# Substitutions in a minibinder against a peptidyl-prolyl isomerase

The target is a peptidyl-prolyl cis-trans isomerase from Acereae, an enzyme that interconverts the cis and trans forms of peptide bonds preceding proline.

Target sequence: MGKTSEKVQGSENIEEKTSEKVNPRVFFDLNIGGHPTGRLVIELFVDTTPIIAENFQALCTSEKGIGRNRMPLHYKGTIFHRMIPSSAFIGGDLTDFNGLGGESIYGDSFADENFVNKHTGPGILSMANTGPDFNDSQFLISNAKNEWLDGTNVVFGQVIEGFDVMKAVEKVGSISSLTSKPVMVANCGQLS

Starting binder, 64 residues: MDKEYKEKLYKRYSIYMIYAKGPDLDEEKLRKAFDEAVKEIEEKGLENNPKKIHEIIKRKLREV

Here is the predicted structure of the unmutated complex.
């Protein structure tokens, strides 16, 4: 009789693994020195770093509201407090705006998710943790291949549009990492 | 805390300080502040409390 299996087969077919899951895309609209400069479009690697990707995505949309530090859990209005040519731009300090603060949507901070993805070149996003297993909201956007950060800063996304904007940011950065023109996230959100 | 773990911890907090302070970072002061933080952690018996370890290290490094 009967029951054969359908089970197996049936279903299998089945092959869905080709995954049509598409990593989400978020954006930053940047002002340099108060002037609208352009948009970065960022792909978040939900497939490999879902916990960090959810954090970054929610900080782009502001869907979690006000954090424990009584500051918006939102990248809008934050600045790149370090912009180092041939290295990286660092931002996302949504509590103190200077590199000494930050807060995640999970409370204070969260652990290093994994180190599967590497700092392979310009456009790579990684967490700018404040110590091992203490990630909050600060992030790096690489503007070079930063393989020395592999194994210490979790990679979770990449810039897919706006490399001309990244070059504009790099021009106002300095080797001393101090800047004369602030770079601000004037708006941010989710595209897909 | 064993020596190898302390050294890995120093490396991770050094990366943070490089990006927080930039070229003005004094490596000798950084090492001294880190060693003082580790001493406090060990004196208070906090080696198994990651949040307290982090708080103590971060506090000492802000003085750098």
């Amino acid at each position: 009789m009967g029951k054969t299996s359908e089970k197996v087969q049936g279903s299998e077919n089945i092959e869905e693994k080709t995954s049509e899951k598409v990593n989400p895309r978020v954006f930053f609209d940047l002002n340099i020195g108060g002037h609208p400069t352009g948009r970065l479009v960022i792909e978040l690697f939900v497939d490999t770093t879902p916990i960090i990707a959810e954090n970054f995505q929610a900080l782009c949309t502001s869907e979690k509201g006000i954090g424990r530090n009584r500051m918006p859990l939102h990248y809008k209005g934050t600045i790149f407090h370090r912009m180092i040519p041939s290295s990286a731009f660092i931002g996302g300090d949504l509590t103190d705006f200077n590199g000494l603060g930050g807060e995640s949507i999970y409370g204070d901070s969260f652990a290093d998710e994994n180190f599967v993805n590497k700092h392979t070149g310009p456009g790579i996003l990684s967490m700018a943790n404040t110590g091992p297993d203490f990630n909050d909201s600060q992030f790096l956007i690489s503007n070079a291949k930063n393989e020395w950060l592999d194994g210490t800063n979790v990679v979770f996304g990449q810039v897919i549009e706006g490399f001309d904007v990244m070059k504009a940011v790099e021009k106002v950065g300095s080797i001393s990492s101090l800047t004369s023109k602030p770079v601000m996230v004037a708006n941010c959100g989710q595209l897909s | 805390m064993d020596k190898e773990y302390k050294e890995k911890l120093y490396k991770r907090y050094s990366i943070y300080m490089i990006y927080a302070k930039g070229p003005d970072l004094d490596e000798e002061k950084l090492r001294k502040a880190f060693d003082e933080a580790v001493k406090e952690i060990e004196e208070k018996g906090l080696e198994n409390n990651p949040k307290k370890i982090h708080e103590i290290i971060k506090r000492k490094l802000r003085e750098v």

The target's site includes a hydrophobic patch (I84, I90, L140, W148, L149), the strand residue R82, and a loop spanning A128 to F134. The binder faces it with helices 1 and 3. All structures and binding effects here come from computation, not experiment. Each design makes substitutions in the baseline, the best binder so far.

## R12->N and R62->A

Does this pair raise, lower, or preserve predicted binding? It roughly preserves it, and the baseline stays.

On helix 1, R12 forms a salt bridge with target D112 and contacts P132 and T152. N12 touches only target G131 and P132, and binder Y19 loses its hydrogen bond to target S87. R62, on helix 3, only grazed target L100. The salt bridge appears dispensable.

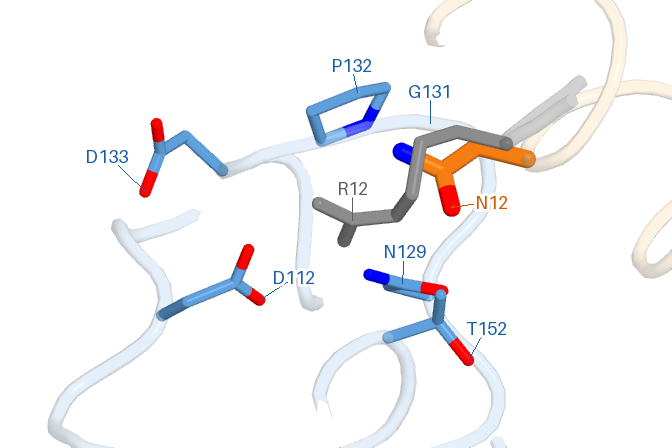
R12->N, with the old side chain gray, the new one orange, and target residues including D112, P132 and T152 blue. Here and below, any dashes link polar atoms that lie close in one sampled model; the text counts only contacts that most of the models share.

## K51->V

Does K51->V strengthen the binder's hold? No, predicted binding gets weaker.

K51, on helix 3, only brushes target F134, yet the valine variant cannot be placed reliably. So slight a contact does not explain the loss; β-branched valine may suit the helix poorly.

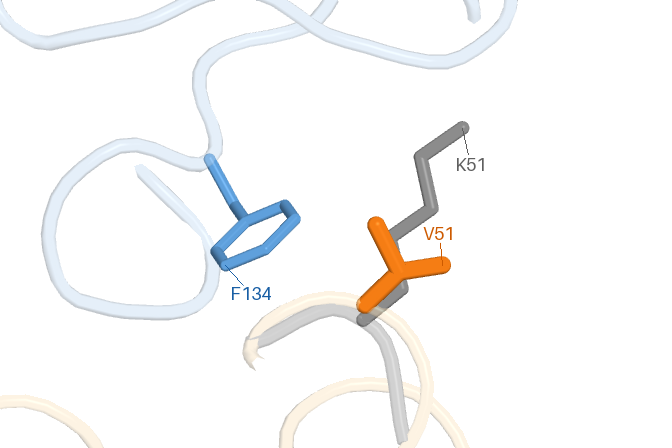
K51->V beside target F134.

## L9->G

Could L9->G weaken the interaction? Yes, it is predicted to.

L9, on helix 1, rests against target P132, and with glycine no dependable binding arrangement emerges. Removing a nonpolar contact and loosening the helix could both contribute.

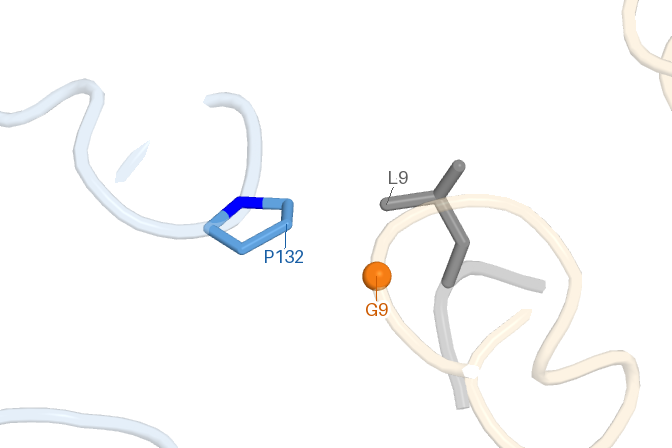
L9->G near target P132, with the variant laid onto the earlier pose.

## A20->G

Does A20->G leave binding intact? No, it severely impairs predicted binding.

Near the end of helix 1, the A20 backbone hydrogen-bonds to target R82. Glycine could make the same bond, but the variant's placement is uncertain. Alanine probably helps hold that backbone in shape.

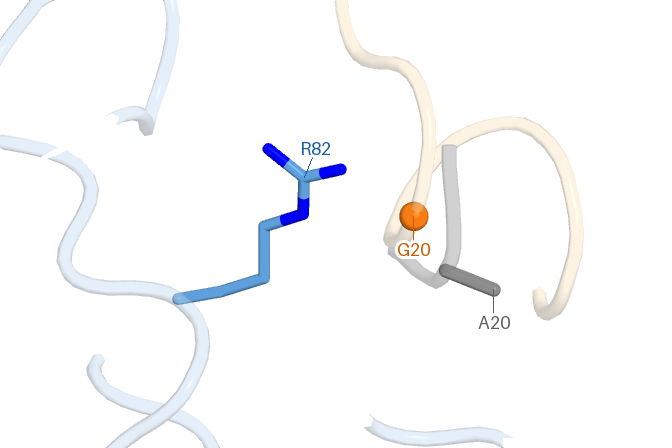
A20->G near target R82, with the variant laid onto the earlier pose.

## R12->K and I15->Y

Quick sanity check on this pair: gain, loss, or wash? A large predicted loss.

R12 reaches target D112, P132 and T152, while I15 lies against target W148 and T152. The variant has no trustworthy pose. Lysine keeps the charge, so crowding by tyrosine is plausible, but neither substitution is tested alone.

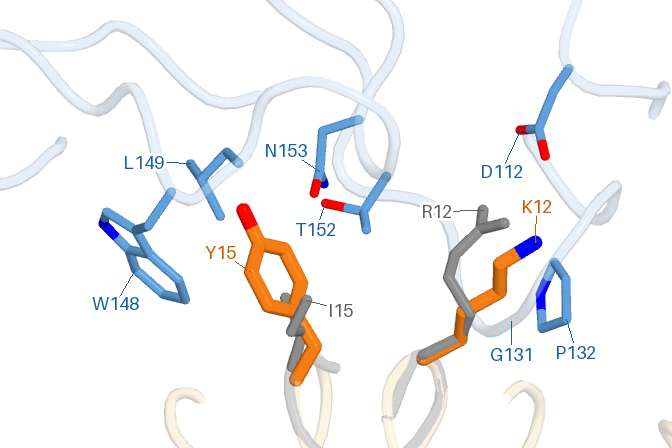
R12->K and I15->Y laid onto the earlier pose, near target D112, W148 and T152.

## Y16->S

Does Y16->S raise, lower, or preserve predicted binding? It raises it, and this design becomes the baseline.

Y16, on helix 1, leans on target T130. Serine keeps that contact and adds hydrogen bonds to the backbone and side chain of target N129, although binder I15 loses target W148. A small polar group seems to fit this loop better than a bulky ring.

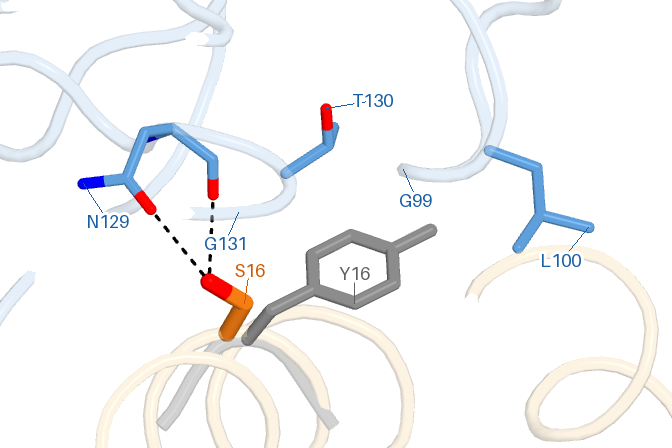
Y16->S beside target N129, T130 and G131.

## A20->D and H54->F

Does this pair strengthen the binder's hold? No, modelled binding gets much weaker.

A20 bonds to target R82 through its backbone, and H54, on helix 3, sits against target T130 and F134. The variant finds no convincing placement. Aspartate may disturb the helix end, or phenylalanine may suit polar T130 poorly; their effects cannot be separated.

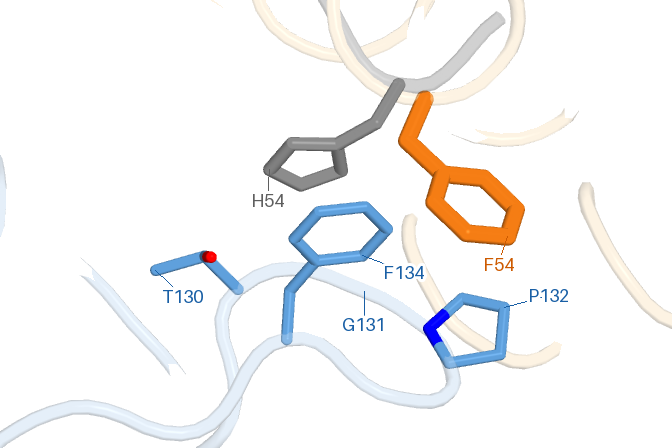
H54->F near target T130 and F134, with the variant laid onto the earlier pose.

## Y13->F

Could Y13->F weaken the interaction? Yes, weaker binding is expected.

Either ring on helix 1 covers target T130, G131 and P132. Binder L9, R12 and I15 gain contacts, but S16 loses its bond to the target N129 side chain. Removing the hydroxyl may shift how the helix sits.

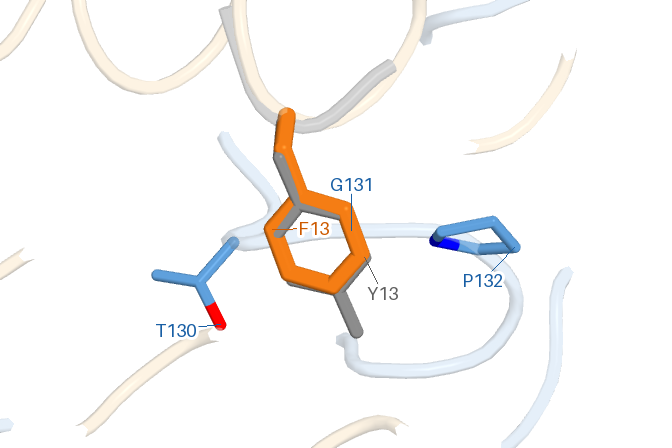
Y13->F against target T130, G131 and P132.

## G22->L

Does G22->L leave binding intact? No, it impairs predicted binding.

G22, in the loop after helix 1, hardly reaches target R82. L22 gains a backbone hydrogen bond to it, while binder S16 loses its bond to the target N129 side chain. Glycine may allow a turn that leucine strains.

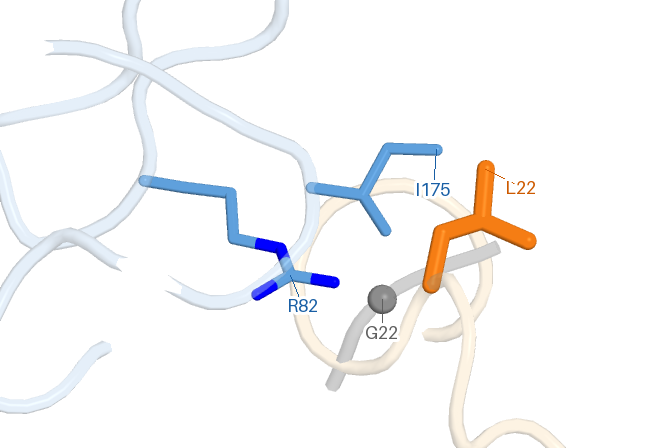
G22->L near target R82 and I175.

## K21->R

Is K21->R a gain, a loss, or a wash? A predicted loss.

Both residues, at the end of helix 1, bond to target R82 through the backbone, and binder I15 even regains target W148. The contacts leave this result unexplained.

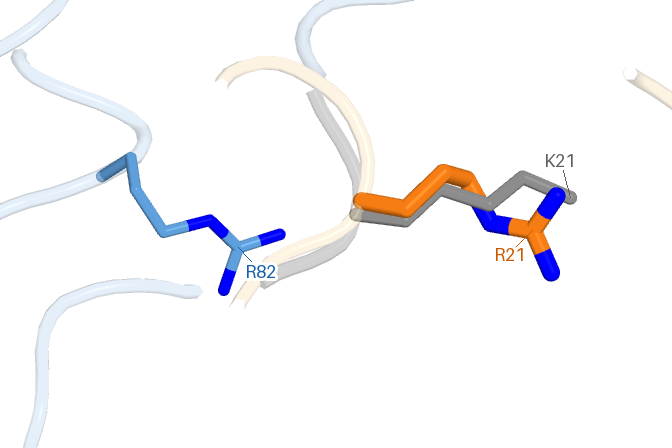
K21->R beside target R82.

## K58->M

Does K58->M raise, lower, or preserve computed binding? It lowers it.

K58, on helix 3, skims target L100; methionine makes no lasting contact. Binder L9 gains target P132, but S16 loses a bond to target N129 and Y19 loses target L149, suggesting an indirect effect.

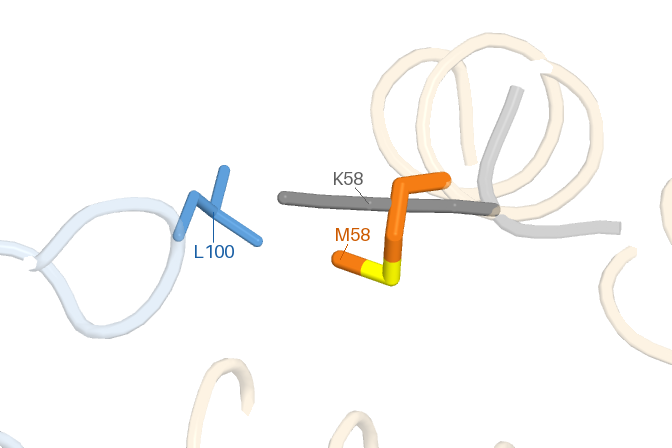
K58->M near target L100.

## R12->T and K21->Q

Does this pair strengthen the binder's hold? Yes, predicted binding strengthens, and both join S16 in the baseline.

T12 gives up target D112 and T152 and nestles against G131 and P132. Q21 keeps the backbone bond to target R82. Binder L9 gains target P132, while S16 and R62 each lose a hydrogen bond, to target N129 and L100 respectively. Compact packing or less positive charge near R82 may help, but the credit belongs to the pair.

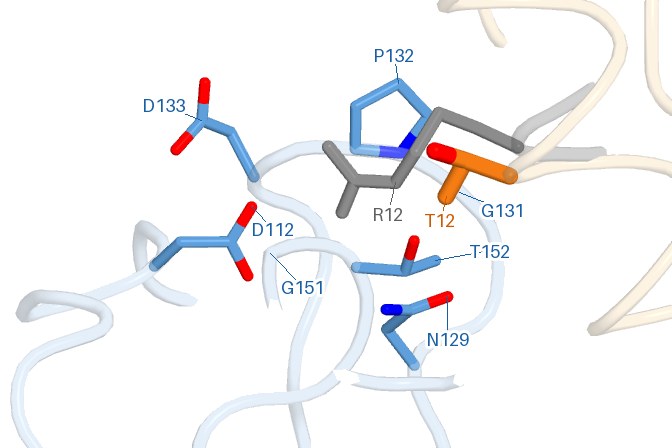
R12->T among target D112, G131, P132 and T152.

## Q21->E

Could Q21->E weaken the interaction? Yes, the prediction is weaker binding.

Glutamate might seem a natural partner for target R82, but it forms no salt bridge and merely keeps glutamine's backbone bond. Binder Y19 loses its own backbone bond to R82, perhaps because the helix end shifts.

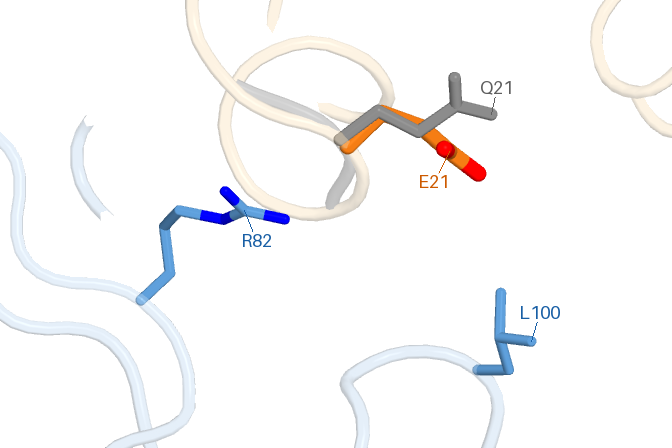
Q21->E near target R82 and L100.

## T12->I and S16->Q

Does this pair leave binding intact? No, predicted binding suffers badly.

T12 touches target G131 and P132, while S16 meets target T130 and the N129 backbone. With both enlarged, no reliable complex emerges. Crowding against the loop is a plausible cause, from either substitution or both.

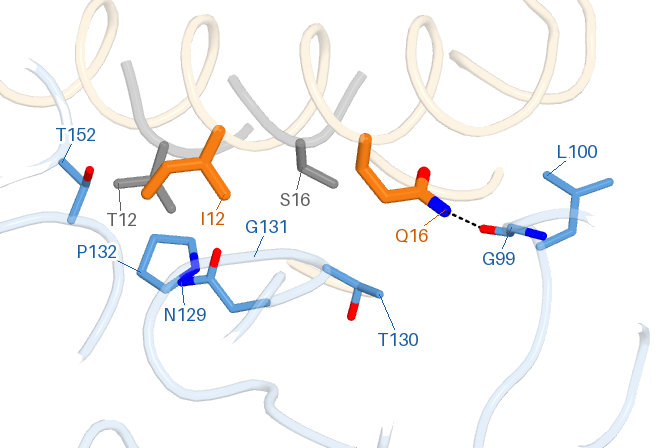
T12->I and S16->Q along target N129 to P132.

## Y19->F

Quick check on Y19->F: gain, loss, or wash? A predicted gain, so F19 enters the baseline.

Y19, on helix 1, occupies the hydrophobic patch and hydrogen-bonds to target S87 and R82. Phenylalanine drops those bonds and target I84, keeps I90, L140, W148 and L149, and adds A128. Binder S16 also loses its bond to the target N129 backbone. A fully nonpolar ring probably costs less to bury, outweighing the lost bonds.

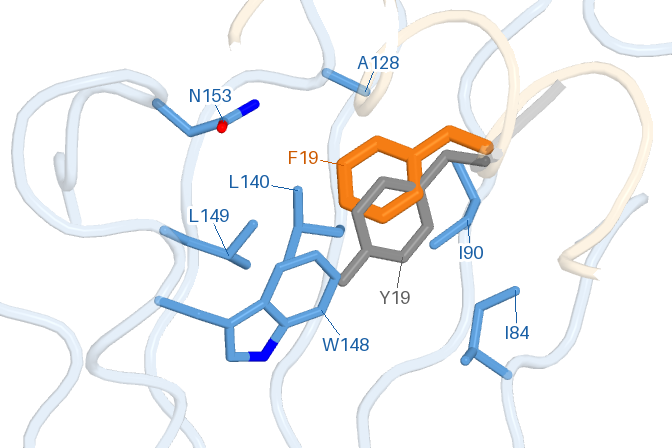
Y19->F among target I90, A128, L140, W148 and L149.

## Y13->F and H54->S

Does this pair raise, lower, or preserve predicted binding? It lowers it sharply.

F13 slips off target G131 and P132. S54 keeps target F134 and trades packing for a hydrogen bond at T130, but binder S16 and K58 both lose that threonine. New contacts from binder Y5, K8 and K11 suggest a shifted helix. Y13->F was unfavorable alone earlier, though its share here is unknown.

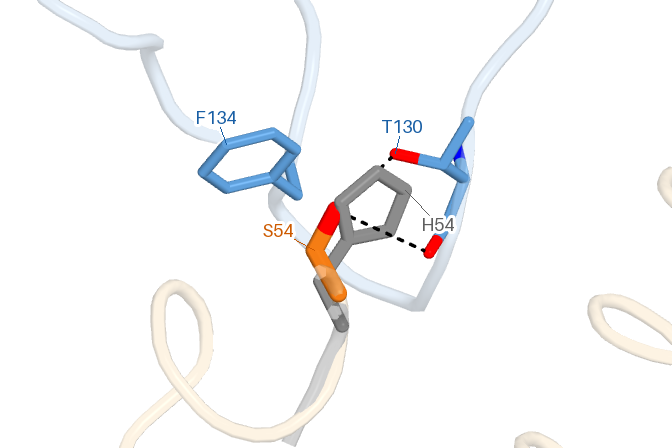
H54->S near target T130 and F134, with the old binder laid onto the new pose.

## T12->V and Y13->W

Does this pair strengthen the binder's hold? No, computed binding gets far weaker.

V12 keeps threonine's contacts and adds target T152, while W13 trades target P132 for T130. Binder K8 and H54 gain interactions, but S16 and K58 lose target T130, and F19 loses target A128. Together, the substitutions may push the binder into a poorer fit.

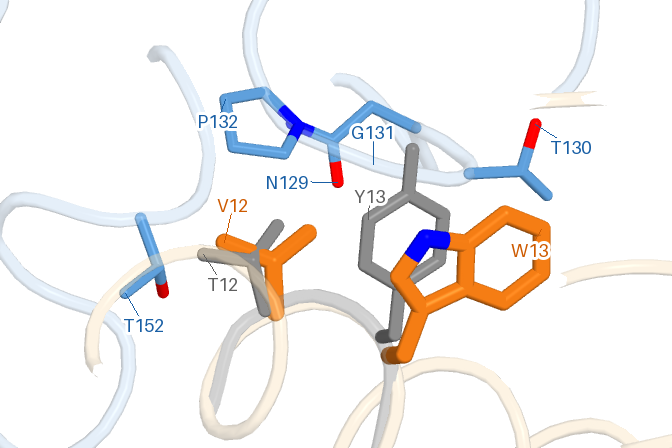
T12->V and Y13->W near target T130, G131, P132 and T152.

## F19->K

Could F19->K weaken the interaction? Yes, it is expected to weaken it greatly.

Lysine still touches target I90, A128 and L140 and bonds to the N129 backbone, but loses W148 and L149. Binder K58 also loses its bond to target T130. One new hydrogen bond probably cannot repay burying a charge and removing the ring.

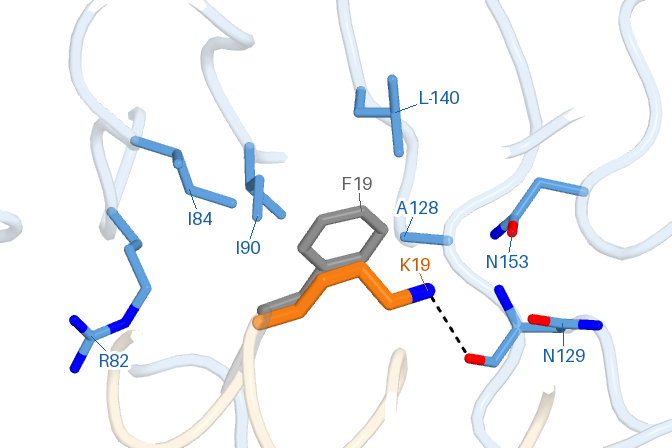
F19->K among target I90, A128, N129 and L140.

## What this target wants

The best design carries R12->T, Y16->S, Y19->F and K21->Q, and is predicted to bind far better than the start.

Final sequence: MDKEYKEKLYKTYSISMIFAQGPDLDEEKLRKAFDEAVKEIEEKGLENNPKKIHEIIKRKLREV

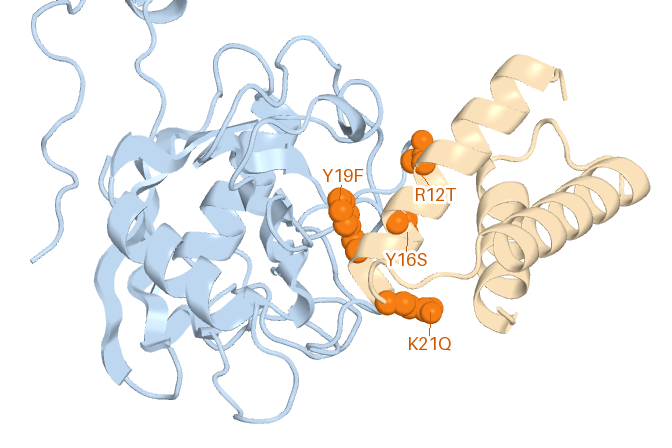
The final complex, with the target pale blue, the binder pale orange, and side chains that differ from the start as orange spheres.

The predictions favor a nonpolar aromatic ring at binder position 19 in the hydrophobic patch, with I15 alongside on target W148, L149 and T152. Along target T130 to P132, they favor small, polar S16, compact T12, and the larger L9 and Y13. Near target R82, they favor alanine at binder position 20 and neutral glutamine at 21, although Q21 and T12 arrived together. Helix 3 adds support, with H54 against target T130 and F134, K51 in a salt bridge with target D108, and K58 bonded to the T130 backbone.

In the binder, the predictions disfavor glycine at 9 or 20, lysine at 19, arginine or glutamate at 21, and the replacements tried for Y13, G22, K51 and K58. Extra bulk at 15 or 16 and changes to H54 also look risky, mostly on evidence from paired substitutions. Overall, they favor a close fit with matching polarity over simply adding hydrogen bonds.